Scientist: The target is the bacillithiol system protein YtxJ, from unclassified Planctomycetota.

Target sequence: MTTSREIQLPSDPAAAAAALREASMETDVVVFKKSPICPVSTRAEFEFKTWLKSVPDSETTRFAMIDVIAEKPLARGLTAELGIDHQSPQALWFSGGEMSWHDSHGALTRDRFAAGAGA

Starting minibinder sequence: GKKKKGRKINKKEKRRVLKRLAEIMSRNFKEIEKLKEEVEEEGDEELRKILRKKARKALKELREIRDEYDDDDVDEAVEDFEGYAKEVFAR

Computed backbone of the complex, before any changes:
């Protein structure tokens, strides 16, 4: 696991959205939101981490994790700032200063993450 | 969101309720995923009806438990599965 590619988000939703947009000007950034108690989230997290382990050393995409229960204001506020519905599990992919895609639940597969911004 | 009218619960009871919800969700998630694969292979309208009915029944059970309590984490857990079920209904 490459902790050097994990970024920490501000707890304030507006600041987090701004930070994601800014960081994505340098490298793609994927946000993975999950619930610790839901099997849908558990399966999606396994897919996400499997992808993270499979990427080559040249992979520059960074990521952030949000626990939708422990960090509820951030989890819901961030999606409100982005104009989308809150979901869990949910992934938000940022590229070039904007969110390229978001998806949730069963769509969160290692193949989806491997496709990057073009998913 | 609308406030629930169920009863408040302490930390120990909350853990028990969340575990109960997780077990129900896990069983139904496994069954629904298997049915989704069968629907993708055959496209049979009867299988689609069975899939939707399974998802509806699972939601009913989860919502009944949720409604017994006034707890944000319990609400969130059921809301997660509701989102999943909506994707199933759209098939």
């Amino acid at each position: 696991m490459t902790t050097s590619r994990e970024i920490q988000l501000p707890s304030d939703p507006a600041a987090a959205a701004a930070a994601l947009r800014e960081a994505s000007m340098e490298t793609d950034v994927v946000v993975f939101k999950k619930s610790p108690i839901c099997p849908v989230s558990t399966r999606a997290e396994f897919e996400f981490k499997t992808w993270l382990k499979s990427v080559p050393d040249s992979e520059t995409t960074r990521f952030a994790m949000i626990d939708v229960i422990a960090e509820k204001p951030l989890a819901r506020g961030l999606t409100a700032e982005l104009g989308i519905d809150h979901q869990s599990p949910q992934a938000l992919w940022f590229s070039g200063g904007e969110m390229s895609w978001h998806d949730s639940h069963g769509a969160l597969t290692r193949d989806r993450f491997a496709a990057g911004a073009g998913a | 969101g609308k406030k629930k009218k169920g009863r408040k619960i302490n930390k120990k009871e909350k853990r028990r309720v969340l575990k109960r919800l997780a077990e129900i969700m896990s069983r139904n998630f496994k069954e629904i995923e298997k049915l989704k694969e069968e629907v993708e292979e055959e496209g049979d309208e009867e299988l689609r009806k069975i899939l939707r009915k399974k998802a509806r029944k699972a939601l009913k059970e989860l919502r009944e438990i949720r409604d017994e309590y006034d707890d944000d984490d319990v609400d969130e857990a059921v809301e997660d599965f509701e989102g999943y079920a909506k994707e199933v209904f759209a098939r």

Colleague: Every structure and binding outcome here is a computed prediction, not a measurement.

Scientist: Is the binder variant with F29N, D80Q and G83T worse at binding than its parent, the starting sequence?

Colleague: Yes, it is predicted to be worse. In the parent sequence, Phe29 on helix 1 rests against target Val40 and Arg43. On helix 3, Asp80 contacts target Cys38 and hydrogen-bonds to target Ser88, while Gly83 grazes target Gln87 and His105. The variant cannot be placed reliably, so lost aromatic packing is only one possible cause.

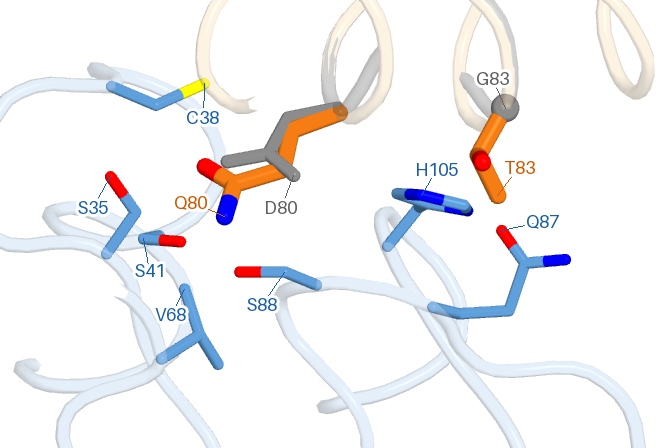
D80Q and G83T, laid onto the parent's pose near target Cys38, Gln87, Ser88 and His105, with old side chains gray, new ones orange and target residues blue. In every panel, a dashed line is a polar contact in that particular model; the text follows the consensus of the predictions, so the two can differ.

Scientist: Does the E76R variant still hold onto the target as well as before?

Colleague: No, it is predicted to hold on less well. Binder Glu76, on helix 3, touches target Val68, hydrogen-bonds to target His86 and forms a salt bridge with target Arg76. The new pose is uncertain, but two facing arginines would plausibly repel.

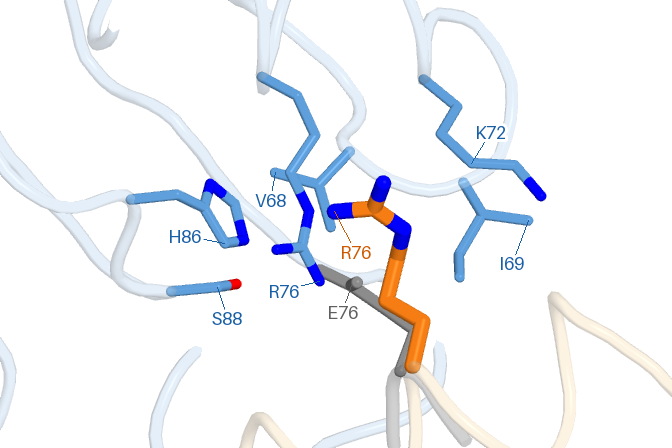
E76R beside target Val68, Arg76 and His86.

Scientist: Is binding enhanced by the variant with E33D and E76L?

Colleague: No, predicted binding is essentially unaltered, and the parent sequence stays. Aspartate shortens binder Glu33, which pairs with target Arg43 from helix 1, and leucine cannot form the salt bridge to target Arg76. The new contacts are unresolved, but binder position 76 seems to tolerate losing its charge better than reversing it.

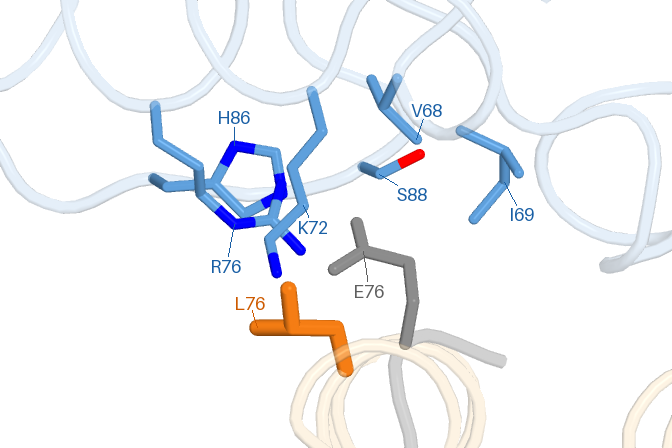
E76L near target Val68, Ile69, Arg76 and His86.

Scientist: Would the E33F variant bind more weakly than the parent sequence, or more strongly?

Colleague: Probably neither; the predictions are roughly equal, and it is not kept. Phenylalanine cannot form a salt bridge with target Arg43, which suggests that pairing is dispensable in this parent. Where the ring settles is unclear.

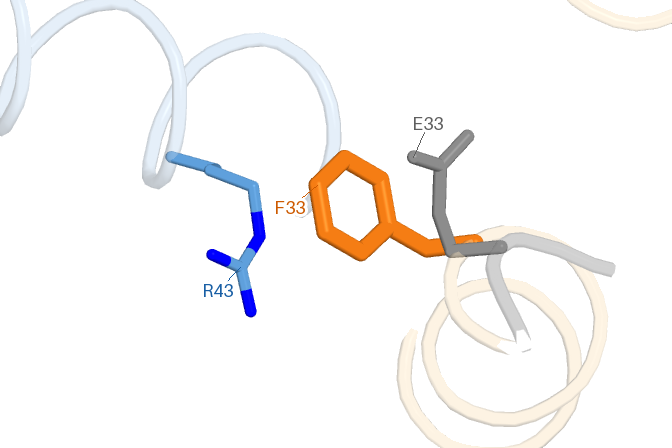
E33F beside target Arg43.

Scientist: Is the D44S variant worse at binding than the parent sequence?

Colleague: No, they are predicted to be comparable, so the parent stays. Binder position 44 lies in a loop, where neither aspartate nor serine makes lasting contact with the target.

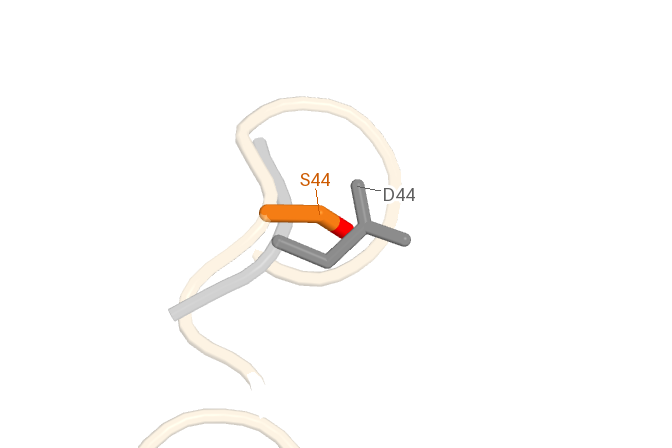
D44S, with the old binder laid onto the new pose and no target residue close enough to draw.

Scientist: Does the M25A variant hold onto the target as well as before?

Colleague: No, its modelled hold is weaker. Binder Met25, on helix 1, lies against target Pro39. The variant has no dependable pose, but alanine is probably too short to cover that nonpolar ring.

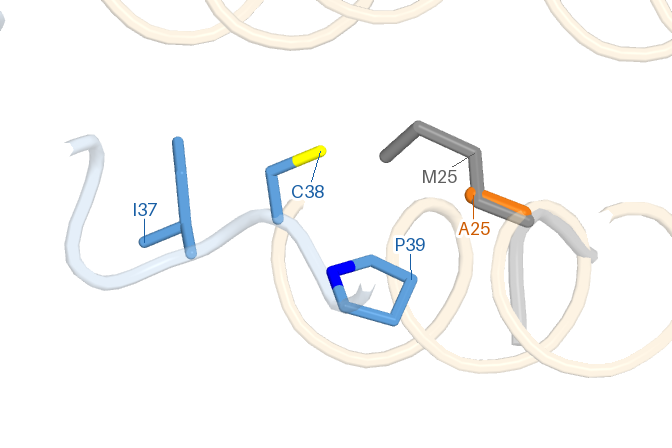
M25A near target Ile37, Cys38 and Pro39.

Scientist: Is binding enhanced by the variant with F29P and Y84Q?

Colleague: No, it is predicted to be diminished. Binder Phe29 and Tyr84 meet target Val40 from helices 1 and 3. Both aromatic rings go, and proline can also disrupt a helix. Either replacement could be responsible, and the new arrangement is uncertain.

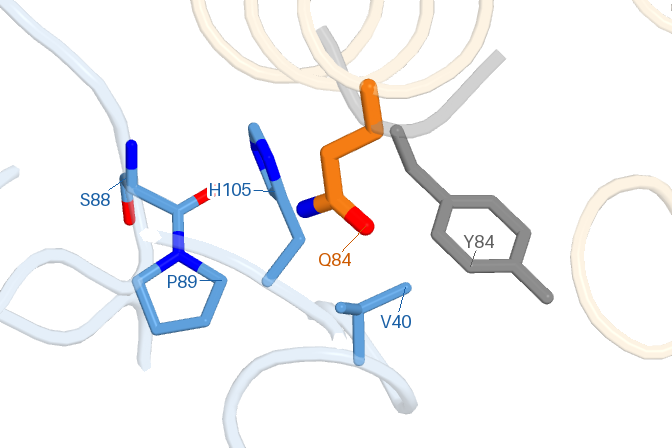
Y84Q, laid onto the parent's pose near target Val40, Pro89 and His105.

Scientist: Would the variant with F29Y and Y84L bind more weakly or more strongly?

Colleague: More weakly, the prediction says. These gentler replacements add a hydroxyl at binder position 29 and keep position 84 hydrophobic. I infer that packing around target Val40 is sensitive to shape, though there is no trustworthy pose and the two effects cannot be separated.

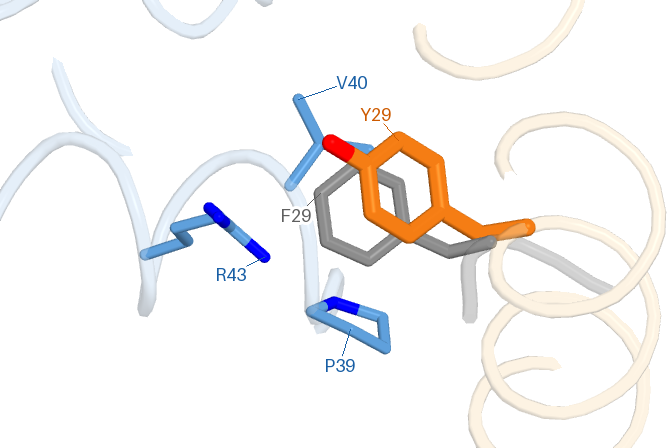
F29Y beside target Pro39, Val40 and Arg43.

Scientist: Is the variant with S26D, F81Y and E87L worse at binding than the parent sequence?

Colleague: No, their computed binding is comparable. On helix 1, Ser26 only brushes target Pro39, whereas Asp26 packs against it and pairs with target Arg43. On helix 3, Leu87 gives up Glu87's hydrogen bond to target His105 and leans on target Gln87, while position 81 has no steady contact either way. Elsewhere, gains such as binder Ala22 meeting target Pro39 come with losses, including binder Glu33's salt bridge and binder Glu76's hydrogen bond. These may cancel out, and the starting sequence remains the parent.

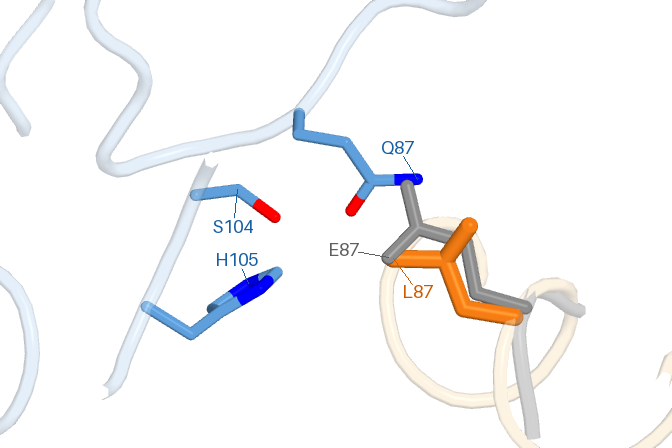
E87L near target Gln87, Ser104 and His105, with the old binder laid onto the new pose.

Scientist: Does the variant with A22Q, S26T and E87Q hold on as well as before?

Colleague: Yes, and it is predicted to hold even better, so it becomes the parent sequence. On helix 1, Ala22 scarcely reaches target Ile37, while the longer Gln22 packs against it. Binder Thr26, like serine, just skims target Pro39. Binder Gln87 stays against target His105 without glutamate's hydrogen bond. Added coverage of Ile37 is a plausible reason, but no replacement is tested alone.

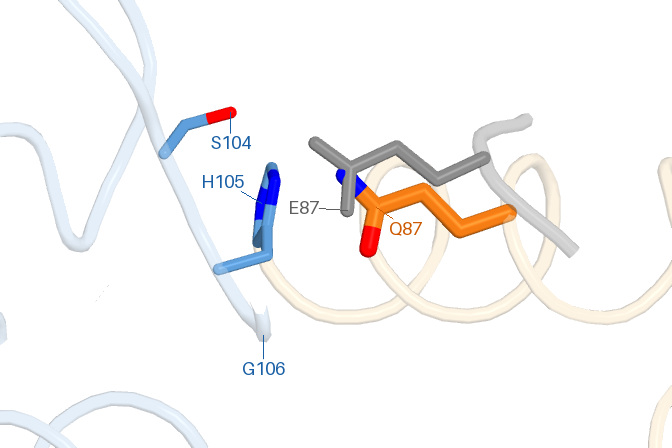
E87Q beside target Ser104, His105 and Gly106.

Scientist: Is binding enhanced by the variant with M25Y and E79W?

Colleague: No, computed binding is diminished. In this parent, binder Met25 fits against target Cys38 and Pro39, and Glu79 on helix 3 forms a salt bridge with target Arg76. Either bulky ring might fit poorly, but the variant's placement is too uncertain to tell.

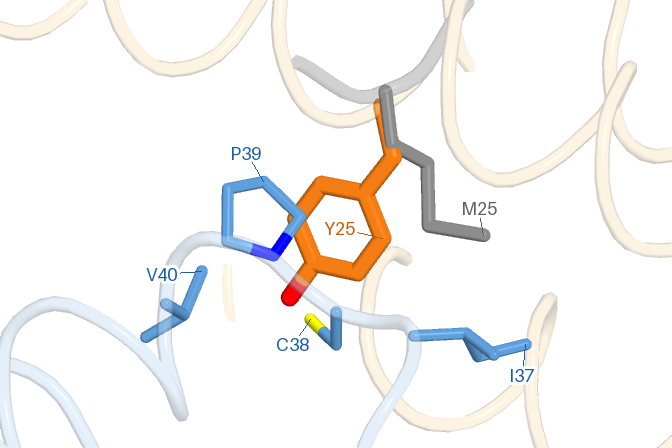
M25Y, laid onto the parent's pose near target Ile37, Cys38, Pro39 and Val40.

Scientist: Would the A77E variant bind more weakly than the parent sequence, or more strongly?

Colleague: Far more strongly, by prediction, and it becomes the new parent. Binder Ala77, on helix 3, simply touches target Ile37. Glutamate keeps that contact, reaches target Ile69 and hydrogen-bonds to target Ser35. It probably suits this site because its methylene groups can lie along the isoleucines while its carboxylate accepts a hydrogen bond.

Other contacts shift too. Binder Met25 gains target Ile37, and binder Asp80 gains a backbone hydrogen bond with target His105 while leaving target Cys38. Binder Asp72 loses its backbone hydrogen bond with target Lys72.

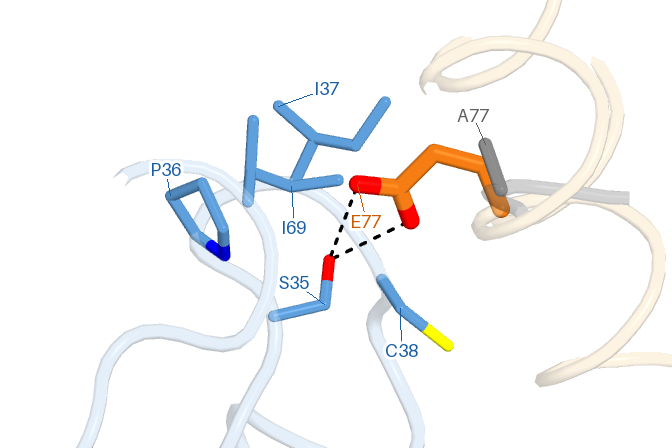
A77E among target Ser35, Ile37, Cys38 and Ile69.

Scientist: Is the variant with G1N and E33Q worse at binding than the parent sequence?

Colleague: Yes, it is predicted to be worse. Binder position 1, at the chain's tip, has no steady contact before or after. Binder Gln33 loses glutamate's packing and salt bridge with target Arg43, although binder Lys36 also stops crowding that like charge. The bridge may matter more in this parent, but E33F is tolerated in the starting sequence, so that reading is tentative.

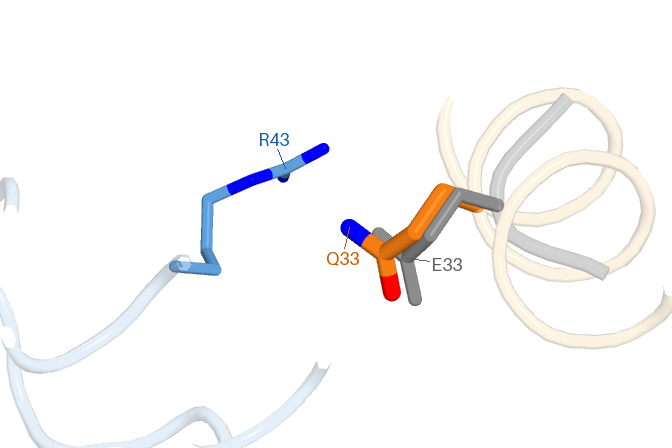
E33Q with target Arg43.

Scientist: Does the variant with G1N and N28H hold on as well as before?

Colleague: Yes, its predicted hold is even better, and both replacements pass into the parent sequence. Neither binder position 1 nor position 28, on helix 1, steadily touches the target in either form, so the contacts do not explain the gain.

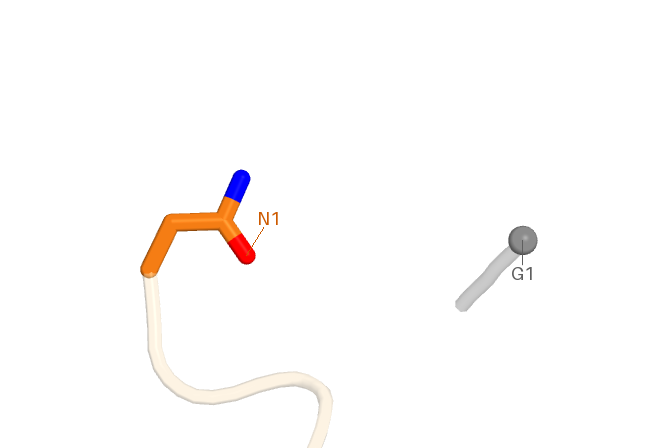
G1N, with the old binder laid onto the new pose and no target residue near enough to show.

Scientist: Is binding enhanced by the K34A variant?

Colleague: No, it is essentially unaltered in the prediction, and the replacement is not kept. Binder position 34 is on helix 1, but neither lysine nor alanine engages the target consistently.

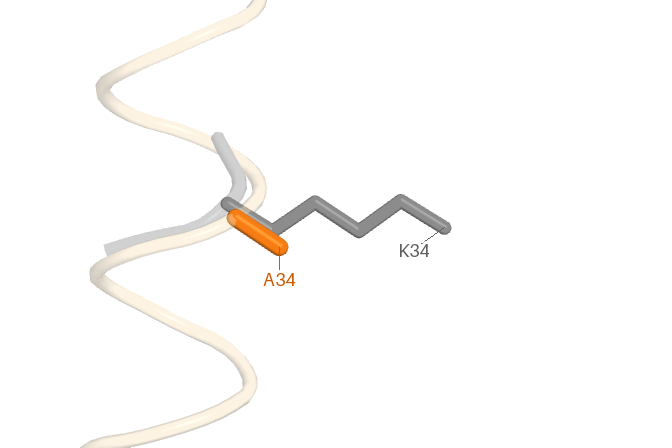
K34A, with no target residue within drawing distance.

Scientist: Would the E79Y variant bind more weakly or more strongly?

Colleague: It is expected to bind more strongly, and it becomes the parent sequence. Binder Glu79's salt bridge to target Arg76 gives way to a tyrosine that lies against target His86 and hydrogen-bonds to its backbone. A ring with a polar tip seems to suit that loop. Binder Gln22 and Glu77 also gain hydrogen bonds to the backbone of target Ile37, and binder Met25 meets target Cys38, so the benefit may be distributed. The earlier tryptophan comes paired with M25Y, leaving open whether other rings would serve.

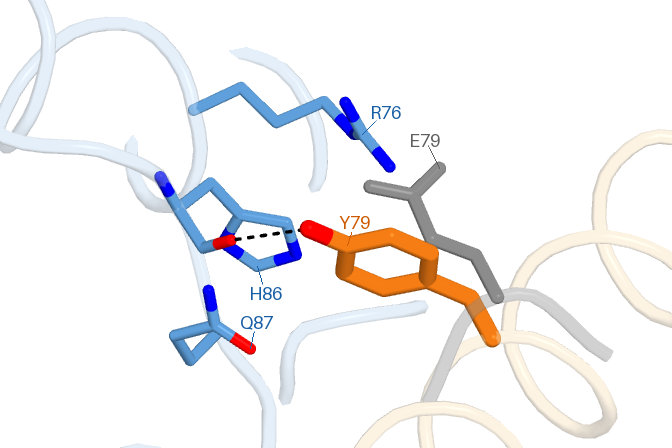
E79Y near target Arg76, His86 and Gln87.

Scientist: Is the K12R variant worse at binding than the parent sequence?

Colleague: No, the predictions are comparable, and the parent stays. Binder position 12, on helix 1, keeps its positive charge and still makes no stable target contact. Binder Gln22 loses its hydrogen bond to the backbone of target Ile37, apparently at little cost.

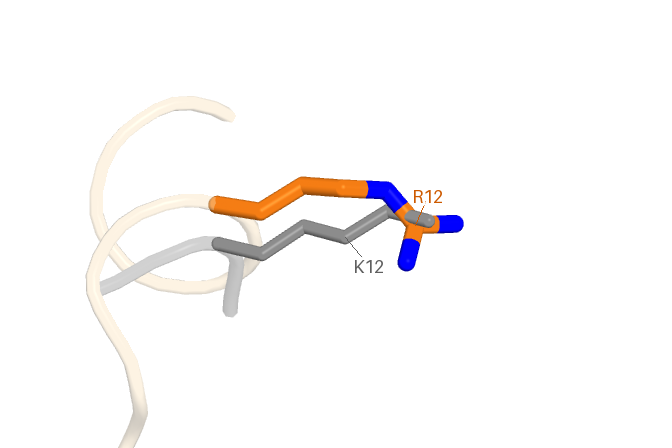
K12R, with no target residue close enough to appear.

Scientist: Which design is best overall?

Colleague: The one carrying G1N, A22Q, S26T, N28H, A77E, E79Y and E87Q. It is predicted to bind far better than the start, and its interface is modelled with confidence.

Its sequence is: NKKKKGRKINKKEKRRVLKRLQEIMTRHFKEIEKLKEEVEEEGDEELRKILRKKARKALKELREIRDEYDDDDVDEEVYDFEGYAKQVFAR

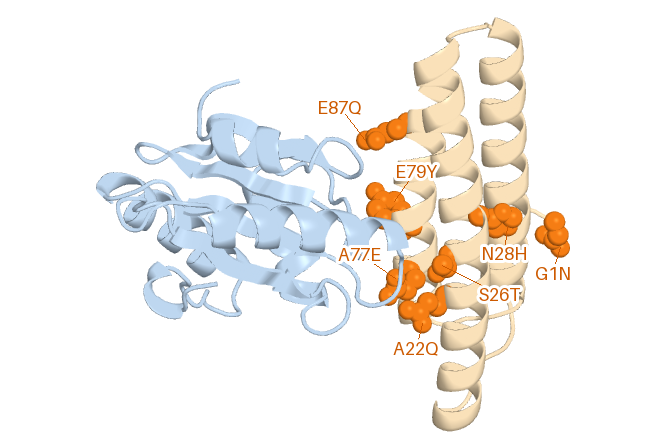
The whole final complex, with the target pale blue, the binder pale orange and side chains that differ from the start as orange spheres.

Scientist: What does this target want from a binder?

Colleague: The predictions favor covering the target's stretch from Ser35 to Val40 with nonpolar packing and well-placed hydrogen bonds. The clearest single gains come from glutamate at binder position 77, reaching target Ser35 and the nearby backbone, and tyrosine at 79, against target His86.

They also favor keeping binder Met25 against target Ile37, Cys38 and Pro39, and the aromatic binder residues Phe29 and Tyr84 around target Val40. Binder Leu18 and Gln22 help cover target Ile37, binder Gln87 rests on target His105, and binder Asp80 hydrogen-bonds to target Ser35, Ser41 and Ser88. Apart from Met25, support for these comes from contacts or combined replacements.

On the binder, avoid alanine at 25 and arginine at 76, and be wary of replacing Phe29 together with Asp80 or Tyr84. Salt bridges to the target's arginines appear more negotiable, though Glu33 is prudent to keep. Single replacements away from the interface, at binder positions 12, 34 and 44, leave predicted binding about the same.